User: The target is phasin from Hyphomicrobiales: MSQSNFPHYEIPAEFRQFAEQGVEQARKAFTGFLDAANKAVDTFAAPNSFNAGAGDMTRRTLAYAEHNVTAALDLAQKLVKAKDVSEAMKHQADYLQSQVVSLQSQVKDFTAAVQKAGEEVTQTATKAAAPTKNGTKAG

The starting design is a 78-residue minibinder: MRRRLSREAREFFRLLHRLLELAFRDVRRTADDAFEVVDRLLKDGGVDPSEFERAFDRAMDEAEKSYREMERILDALE

Predicted starting complex, target first:
Amino acid sequence: MSQSNFPHYEIPAEFRQFAEQGVEQARKAFTGFLDAANKAVDTFAAPNSFNAGAGDMTRRTLAYAEHNVTAALDLAQKLVKAKDVSEAMKHQADYLQSQVVSLQSQVKDFTAAVQKAGEEVTQTATKAAAPTKNGTKAG
Amino acid sequence: MRRRLSREAREFFRLLHRLLELAFRDVRRTADDAFEVVDRLLKDGGVDPSEFERAFDRAMDEAEKSYREMERILDALE
Repeated sequence: MSQSNFPHYEIPAEFRQFAEQGVEQARKAFTGFLDAANKAVDTFAAPNSFNAGAGDMTRRTLAYAEHNVTAALDLAQKLVKAKDVSEAMKHQADYLQSQVVSLQSQVKDFTAAVQKAGEEVTQTATKAAAPTKNGTKAG
Repeated sequence: MRRRLSREAREFFRLLHRLLELAFRDVRRTADDAFEVVDRLLKDGGVDPSEFERAFDRAMDEAEKSYREMERILDALE
């Protein structure tokens, strides 16, 4: 065991307390925002309203934001507790990798939702164009 | 507080400070994007979400205050 001289440093206690308070305040504020936002979306984008599609996309964006903000706040909390460079850089690297995976998933999900909305519009237009003409169509 | 830290300790705390700054920046950016989407939807419906946005901004400002205090003390140790 030849690594006994690797530096182990802790953030002074008052700095850790300030940072932890800040993380928890941000988490509470964002959770409160999400709760209020989802209730507002329920009000304005009820099913079968003109706003239903916009409401669905807004809910997806809020879910992406919830995931991403939670991940960033969890990283901050881990960094406050890190005792050396290796630990801090591992947390940062893990976070960056998770952000790439999350972004890829969110882009895929958002793209599929937009494509599905486009299909519904096309099907509505096709249904509206159903033959109602006086027999111009033999086939 | 006149405690002199080793060079390695100062570099470690500056690294932590920088990484915390980036994490809070990510939170703020993500939250601002979400506020913009909700703001657009609610303003079209006649609702002003600005009270919620101001409360979040104030909480983030308090968190960043702690970050600025850390920077001030690190500067005093140089």

How does it sit?

Model: Its two helices lie against a largely hydrophobic, mostly helical surface. Helix 1 reaches from the target's Tyr9 loop, past Leu79 and Val69, to Phe44. Helix 2 runs back along target Ala36 to Phe15. All structures and outcomes here come from prediction, with no binding measured. Each mutant is built on and compared with the best binder so far, the template.

User: Is p.Ser6Phe predicted to weaken or strengthen binding?

Model: Binder Ser6 only grazes target Tyr9, and predicted binding holds steady without it. The phenylalanine finds no lasting partner, which may explain why, although contacts shift elsewhere. The template stays.

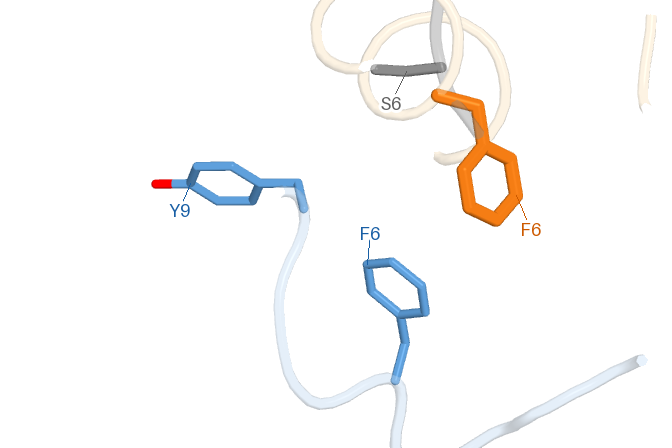
Binder p.Ser6Phe is shown with the old side chain gray, the new one orange, and target Phe6 and Tyr9 blue. Each close-up shows one of several predicted models, with close polar atoms joined by dashes; the discussion ignores those that don't recur across predictions.

User: Is modelled binding worse or better with p.Glu62Lys?

Model: Binder Glu62, on helix 2, brushes target Gln25. Modelled binding is better, and this mutant becomes the template. Lysine rests against Gln25, so its longer, flexible side chain probably fits this polar spot more closely.

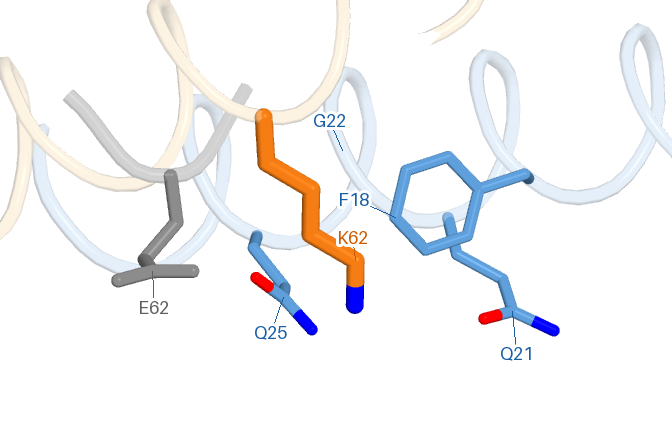
Binder p.Glu62Lys is shown with target Phe18, Gln21, Gly22 and Gln25.

User: Classify p.Leu16His with p.Phe35Ala and p.Phe56Met as affinity-enhancing, affinity-reducing or neutral.

Model: The original residues touch target Leu79, Phe33, and the Ala26, Ala29 and Phe30 patch, respectively. The mutant is predicted to be strongly affinity-reducing and is dropped. Histidine hydrogen-bonds to the target's Leu79 backbone and alanine still meets Phe33, but methionine keeps only Ala26. Lost aromatic bulk and a polar ring among hydrophobic neighbours could both contribute.

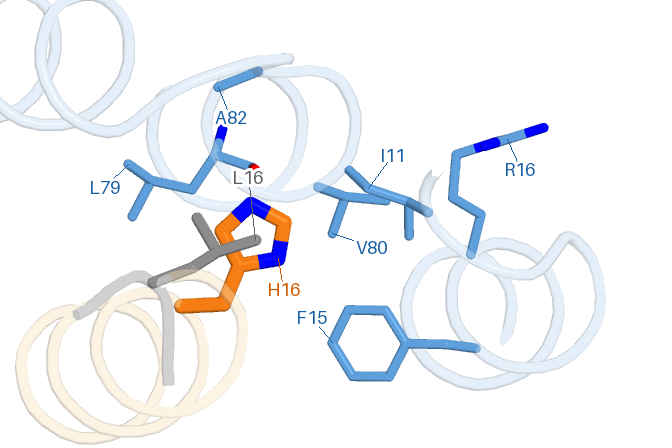
Binder p.Leu16His is shown with target Ile11, Phe15, Leu79 and Val80.

User: Tell me if p.Ser6Leu with p.Ala59Gln compromises binding.

Model: Binder Ser6 skims target Tyr9, while Ala59 lies against target Gln25 and Ala26. Yes, predicted binding is compromised, so the template stays. Leucine has no stable contact, and glutamine keeps alanine's partners. It may be too bulky there, but neither mutation is isolated.

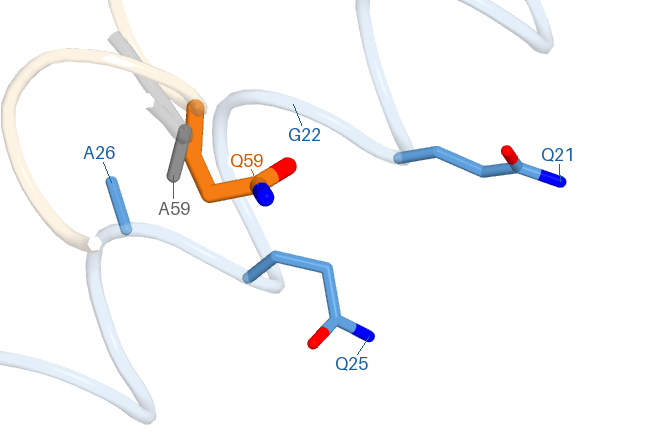
Binder p.Ala59Gln is shown with target Gln25 and Ala26.

User: Do p.Leu20Phe, p.Leu42Tyr and p.Lys62Ser weaken or strengthen binding?

Model: Binder Leu20 meets target Ala76, Leu79 and Val80, Leu42 meets target Ala40, and Lys62 meets target Gln25. The mutations weaken computed binding and are discarded. Tyrosine gains a hydrogen bond to target Thr58, but phenylalanine loses Leu79 and serine lets go of Gln25, losses that may outweigh the gain.

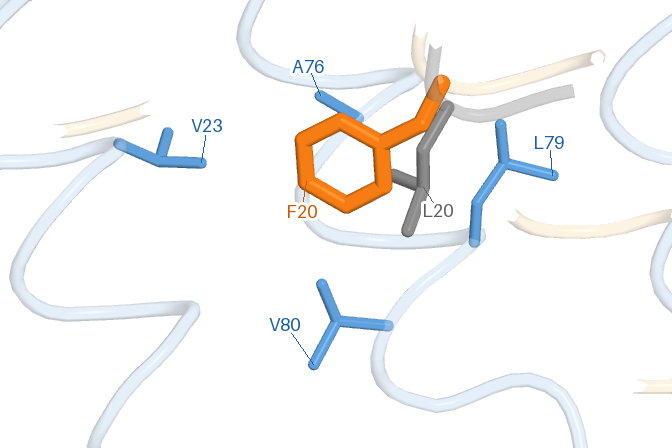
Binder p.Leu20Phe is shown with target Val23, Ala76, Leu79 and Val80.

User: Is binding worse or better with p.Asp26Tyr and p.Ser66Gly?

Model: Binder Asp26 hydrogen-bonds to target Tyr95, and Ser66 touches target Phe18. Predicted binding is essentially unchanged, and the template stays. Tyrosine leans on target Asn68, perhaps offsetting the lost hydrogen bond, while glycine hardly reaches Phe18.

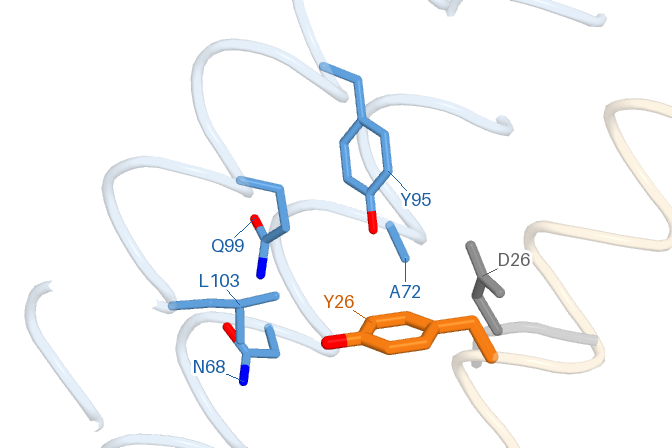
Binder p.Asp26Tyr is shown with target Asn68 and Tyr95.

User: How would you classify the effect of p.Ala31Ile on affinity?

Model: Binder Ala31 sits against target Phe30. The mutation is predicted to be affinity-reducing and is not kept. Isoleucine adds target Val69, but binder Ala34 loses target Phe30 and Phe33, and binder Val38 also loses Phe33. The larger side chain probably props the helix away from these rings.

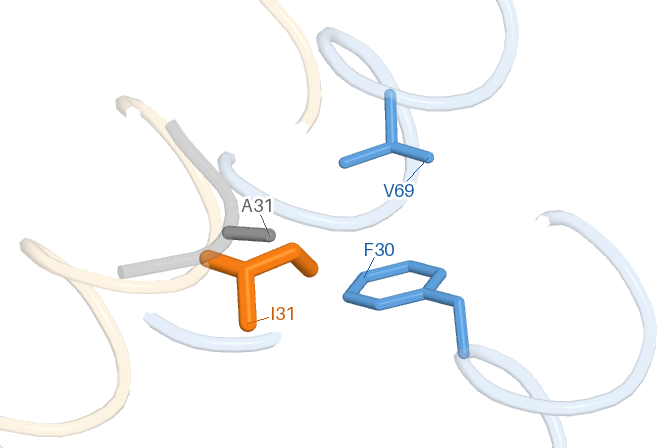
Binder p.Ala31Ile is shown with target Phe30 and Val69.

User: Tell me if p.Phe12Leu, p.Val27Ala and p.Phe52Leu compromise binding.

Model: Binder Phe12 covers target Ala82 through Val85, Val27 meets target Ala72 and Leu73, and Phe52 meets target Gly32, Phe33 and Ala36. Yes, modelled binding is severely compromised, and the template stays. Each smaller replacement covers less of its patch, suggesting a cumulative loss of hydrophobic packing.

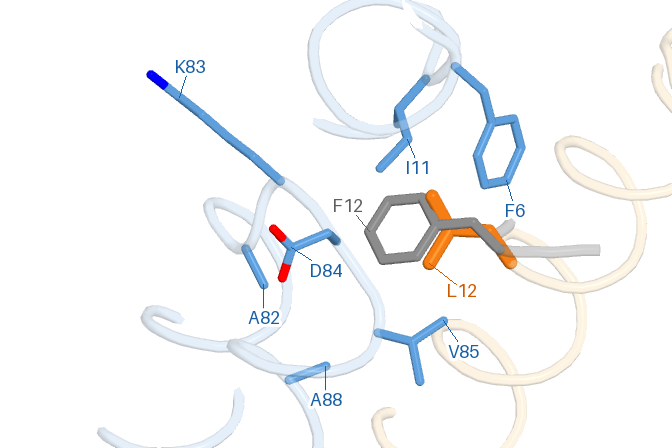
Binder p.Phe12Leu is shown with target Ala82, Lys83, Asp84 and Val85.

User: Does p.Ile73Asn weaken or strengthen binding?

Model: Binder Ile73 touches target Phe15. Predicted binding is steady, so the template stands. Asparagine makes only glancing contact with that ring, which suggests this position near the binder's end contributes little.

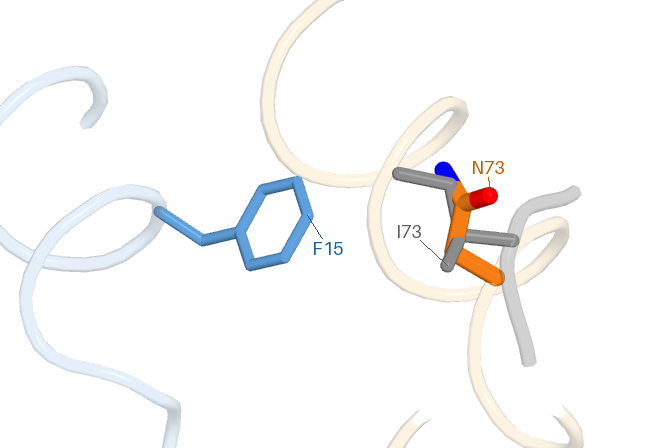
Binder p.Ile73Asn is shown with target Phe15.

User: Is binding worse or better with p.Leu5Asn, p.Leu20Ala and p.Met70Ile?

Model: Binder Leu5 grazes target His8 and Tyr9, Leu20 meets target Ala76, Leu79 and Val80, and Met70 meets target Phe15. Computed binding is better, and all three enter the template. Asparagine and alanine make little contact, while isoleucine adds target Ile11. Binder Tyr67 now reaches target Val23 and Ala76, hydrogen-bonding to the latter's backbone. Alanine may make room for it, though no mutation can take sole credit.

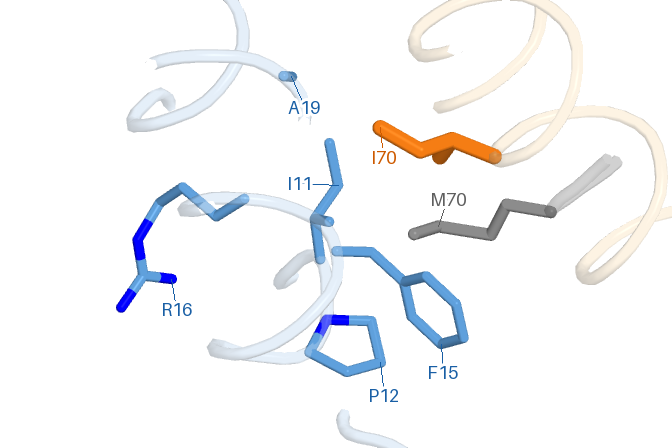
Binder p.Met70Ile is shown with target Ile11, Pro12 and Phe15.

User: Classify the effect of p.Leu22Gly with p.Leu41Met on affinity.

Model: Binder Leu22 has no lasting partner, and Leu41 touches target Val41 and Phe44. The pair is predicted to be affinity-enhancing and joins the template. Glycine stays out of contact, while methionine keeps both partners and adds target Thr58. Its flexible reach plausibly helps, though it is not tested alone, and far away binder Glu8 also settles against target Tyr9.

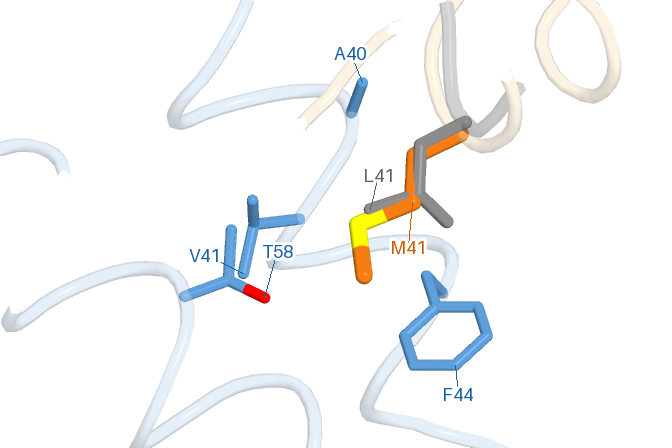
Binder p.Leu41Met is shown with target Val41, Phe44 and Thr58.

User: Tell me if p.Ala20Val compromises binding.

Model: Binder Ala20 just brushes target Leu79. Yes, binding is expected to suffer, so alanine stays. Valine meets Leu79 more fully, but binder Glu8 loses target Tyr9 and binder Val27 loses target Val69. Extra bulk here seems to unsettle the helix elsewhere.

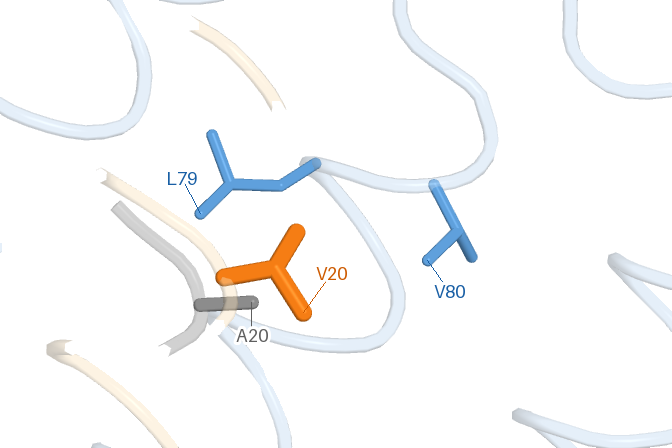
Binder p.Ala20Val is shown with target Leu79 and Val80.

User: Do p.Leu19Arg, p.Arg25Gly and p.Val47Leu weaken or strengthen binding?

Model: Binder Leu19 nestles among target Leu79, Ala88 and Gln92, while the other two lack stable contacts. The mutations weaken predicted binding and are dropped. The new loop leucine reaches target Ala36 and Ala37, but the new arginine loses Ala88. Its charge may suit that mostly nonpolar site poorly.

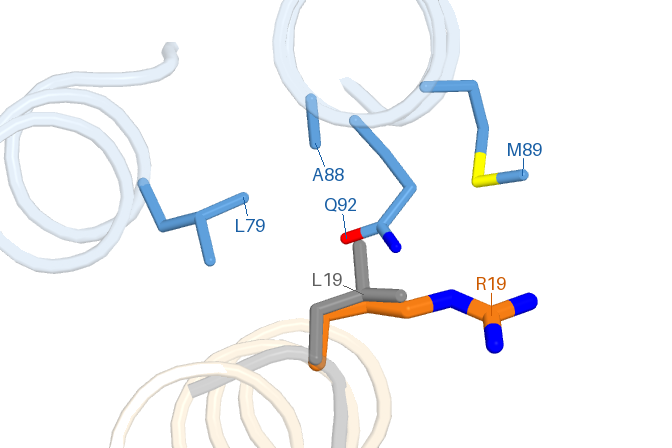
Binder p.Leu19Arg is shown with target Leu79, Ala88, Met89 and Gln92.

User: Is binding worse or better with p.Thr30Glu, p.Asp44Ser and p.Ser66Ala?

Model: Binder Thr30 touches target Ala65 and Val69, Asp44 has no regular partner, and Ser66 touches target Phe18 and Ala19. Modelled binding is worse, and the template stays. Of the three positions, only 30 changes partners, hydrogen-bonding to target Asn68. Giving up nonpolar packing for that bond may be a poor trade.

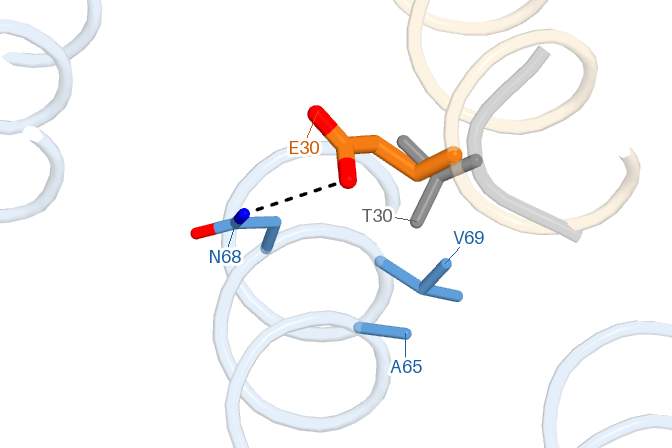
Binder p.Thr30Glu is shown with target Ala65, Asn68 and Val69.

User: Classify p.Leu19Arg alone as affinity-enhancing, affinity-reducing or neutral.

Model: Binder Leu19 again starts among target Leu79, Ala88 and Gln92. The prediction is strongly affinity-reducing, so leucine stays. Arginine keeps Leu79 and Gln92 but loses Ala88, and partly burying its charge is the likely cost. The earlier companion mutations apparently softened the damage.

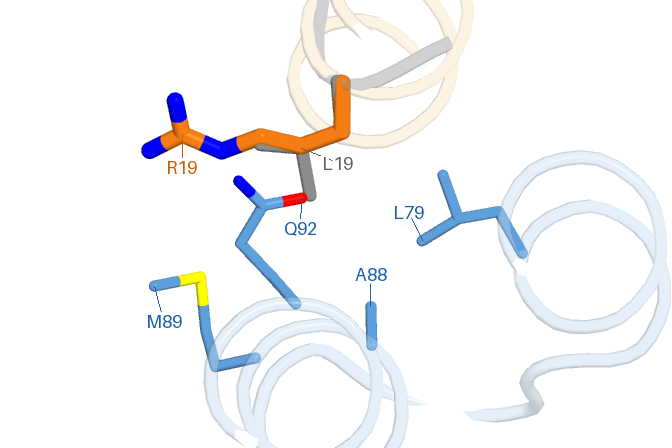
Binder p.Leu19Arg is shown with target Leu79, Ala88, Met89 and Gln92.

User: Tell me if p.Asp33Gly, p.Val37Ala and p.Leu77Phe compromise binding.

Model: Of these binder residues, only Val37 has a consistent partner, target Thr61. No, predicted binding is intact, though the template is retained. Alanine merely skims target Thr58 and Thr61, and the other two remain out of contact, so little seems to depend on these side chains.

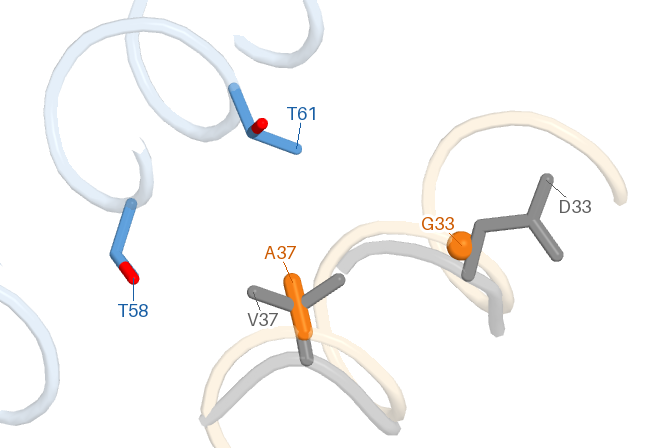
Binder p.Val37Ala and p.Asp33Gly are shown with target Thr58 and Thr61.

User: Do p.Glu8Leu, p.Phe12Leu and p.Leu42Gln weaken or strengthen binding?

Model: Binder Glu8 hydrogen-bonds to target Tyr9, Phe12 spans target Tyr9 and Ala82 through Val85, and Leu42 meets target Ala36 and Ala40. Predicted binding weakens greatly, and the template stays. The mutant cannot be placed reliably on the target, so its contacts offer no explanation. Removing a hydrogen bond, a ring and a hydrophobic contact together may be too much.

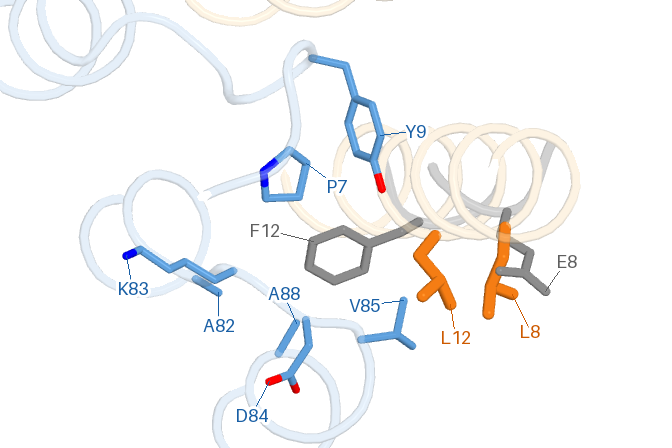
Binder p.Phe12Leu and p.Glu8Leu are shown with target Tyr9 and Ala82 through Val85.

User: Is binding worse or better with p.Glu8Asp, p.Ala9Val and p.Leu16Phe?

Model: Binder Glu8 and Ala9 engage target Tyr9, and Leu16 touches target Ile11 and Leu79. Computed binding is much worse, so none is kept. Aspartate leaves Tyr9 for target Phe6, valine retains Tyr9, and phenylalanine adds target Val80. Binder Phe12 and Phe13 lose target Lys83 and Tyr9, respectively, so crowding may compound the lost hydrogen bond.

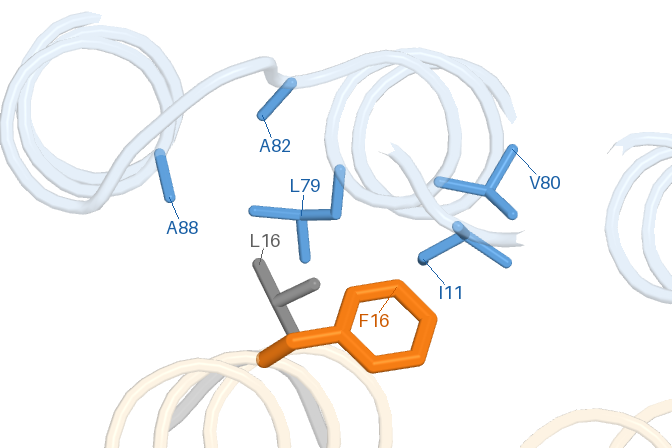
Binder p.Leu16Phe is shown with target Ile11, Leu79 and Val80.

User: Which design is best overall?

Model: The current template, carrying p.Leu5Asn, p.Leu20Ala, p.Leu22Gly, p.Leu41Met, p.Glu62Lys and p.Met70Ile, has a confidently modelled interface and is predicted to bind far better than the start.

Its sequence is: MRRRNSREAREFFRLLHRLAEGAFRDVRRTADDAFEVVDRMLKDGGVDPSEFERAFDRAMDKAEKSYREIERILDALE

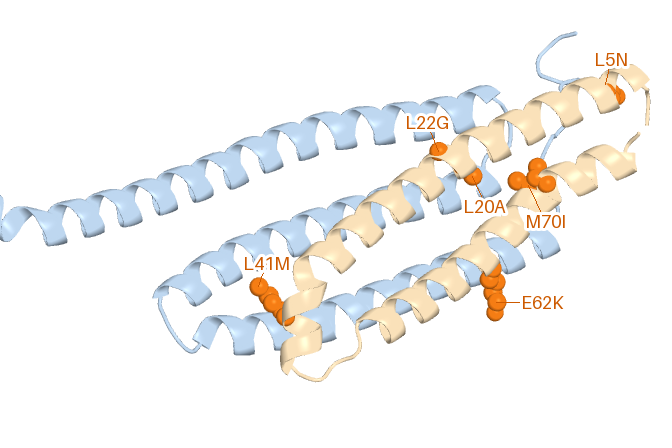
The final complex shows the target pale blue, the binder pale orange, and side chains that differ from the start as orange spheres.

User: What does this target want from a binder?

Model: The predictions favor a long hydrophobic face with carefully sized side chains. On the binder, that means aromatic rings at 12, 35, 52 and 56, leucines at 16 and 19, methionine at 41 and isoleucine at 70, though among these only Leu19 is tested alone. Alanine is preferred at 20 and 31, where larger residues add local contact but lose it elsewhere.

The favored polar contacts join binder Glu8 to target Tyr9, binder Lys62 to target Gln25, and binder Tyr67 to the target's Ala76 backbone. Binder positions 26, 37 and 73 appear more forgiving.

The predictions argue against arginine at 19 and added bulk at 20 or 31. Less certainly, since those mutations come in groups, they also disfavor shrinking the aromatic residues, replacing Glu8 or Leu16, and putting glutamate at 30 or glutamine at 59.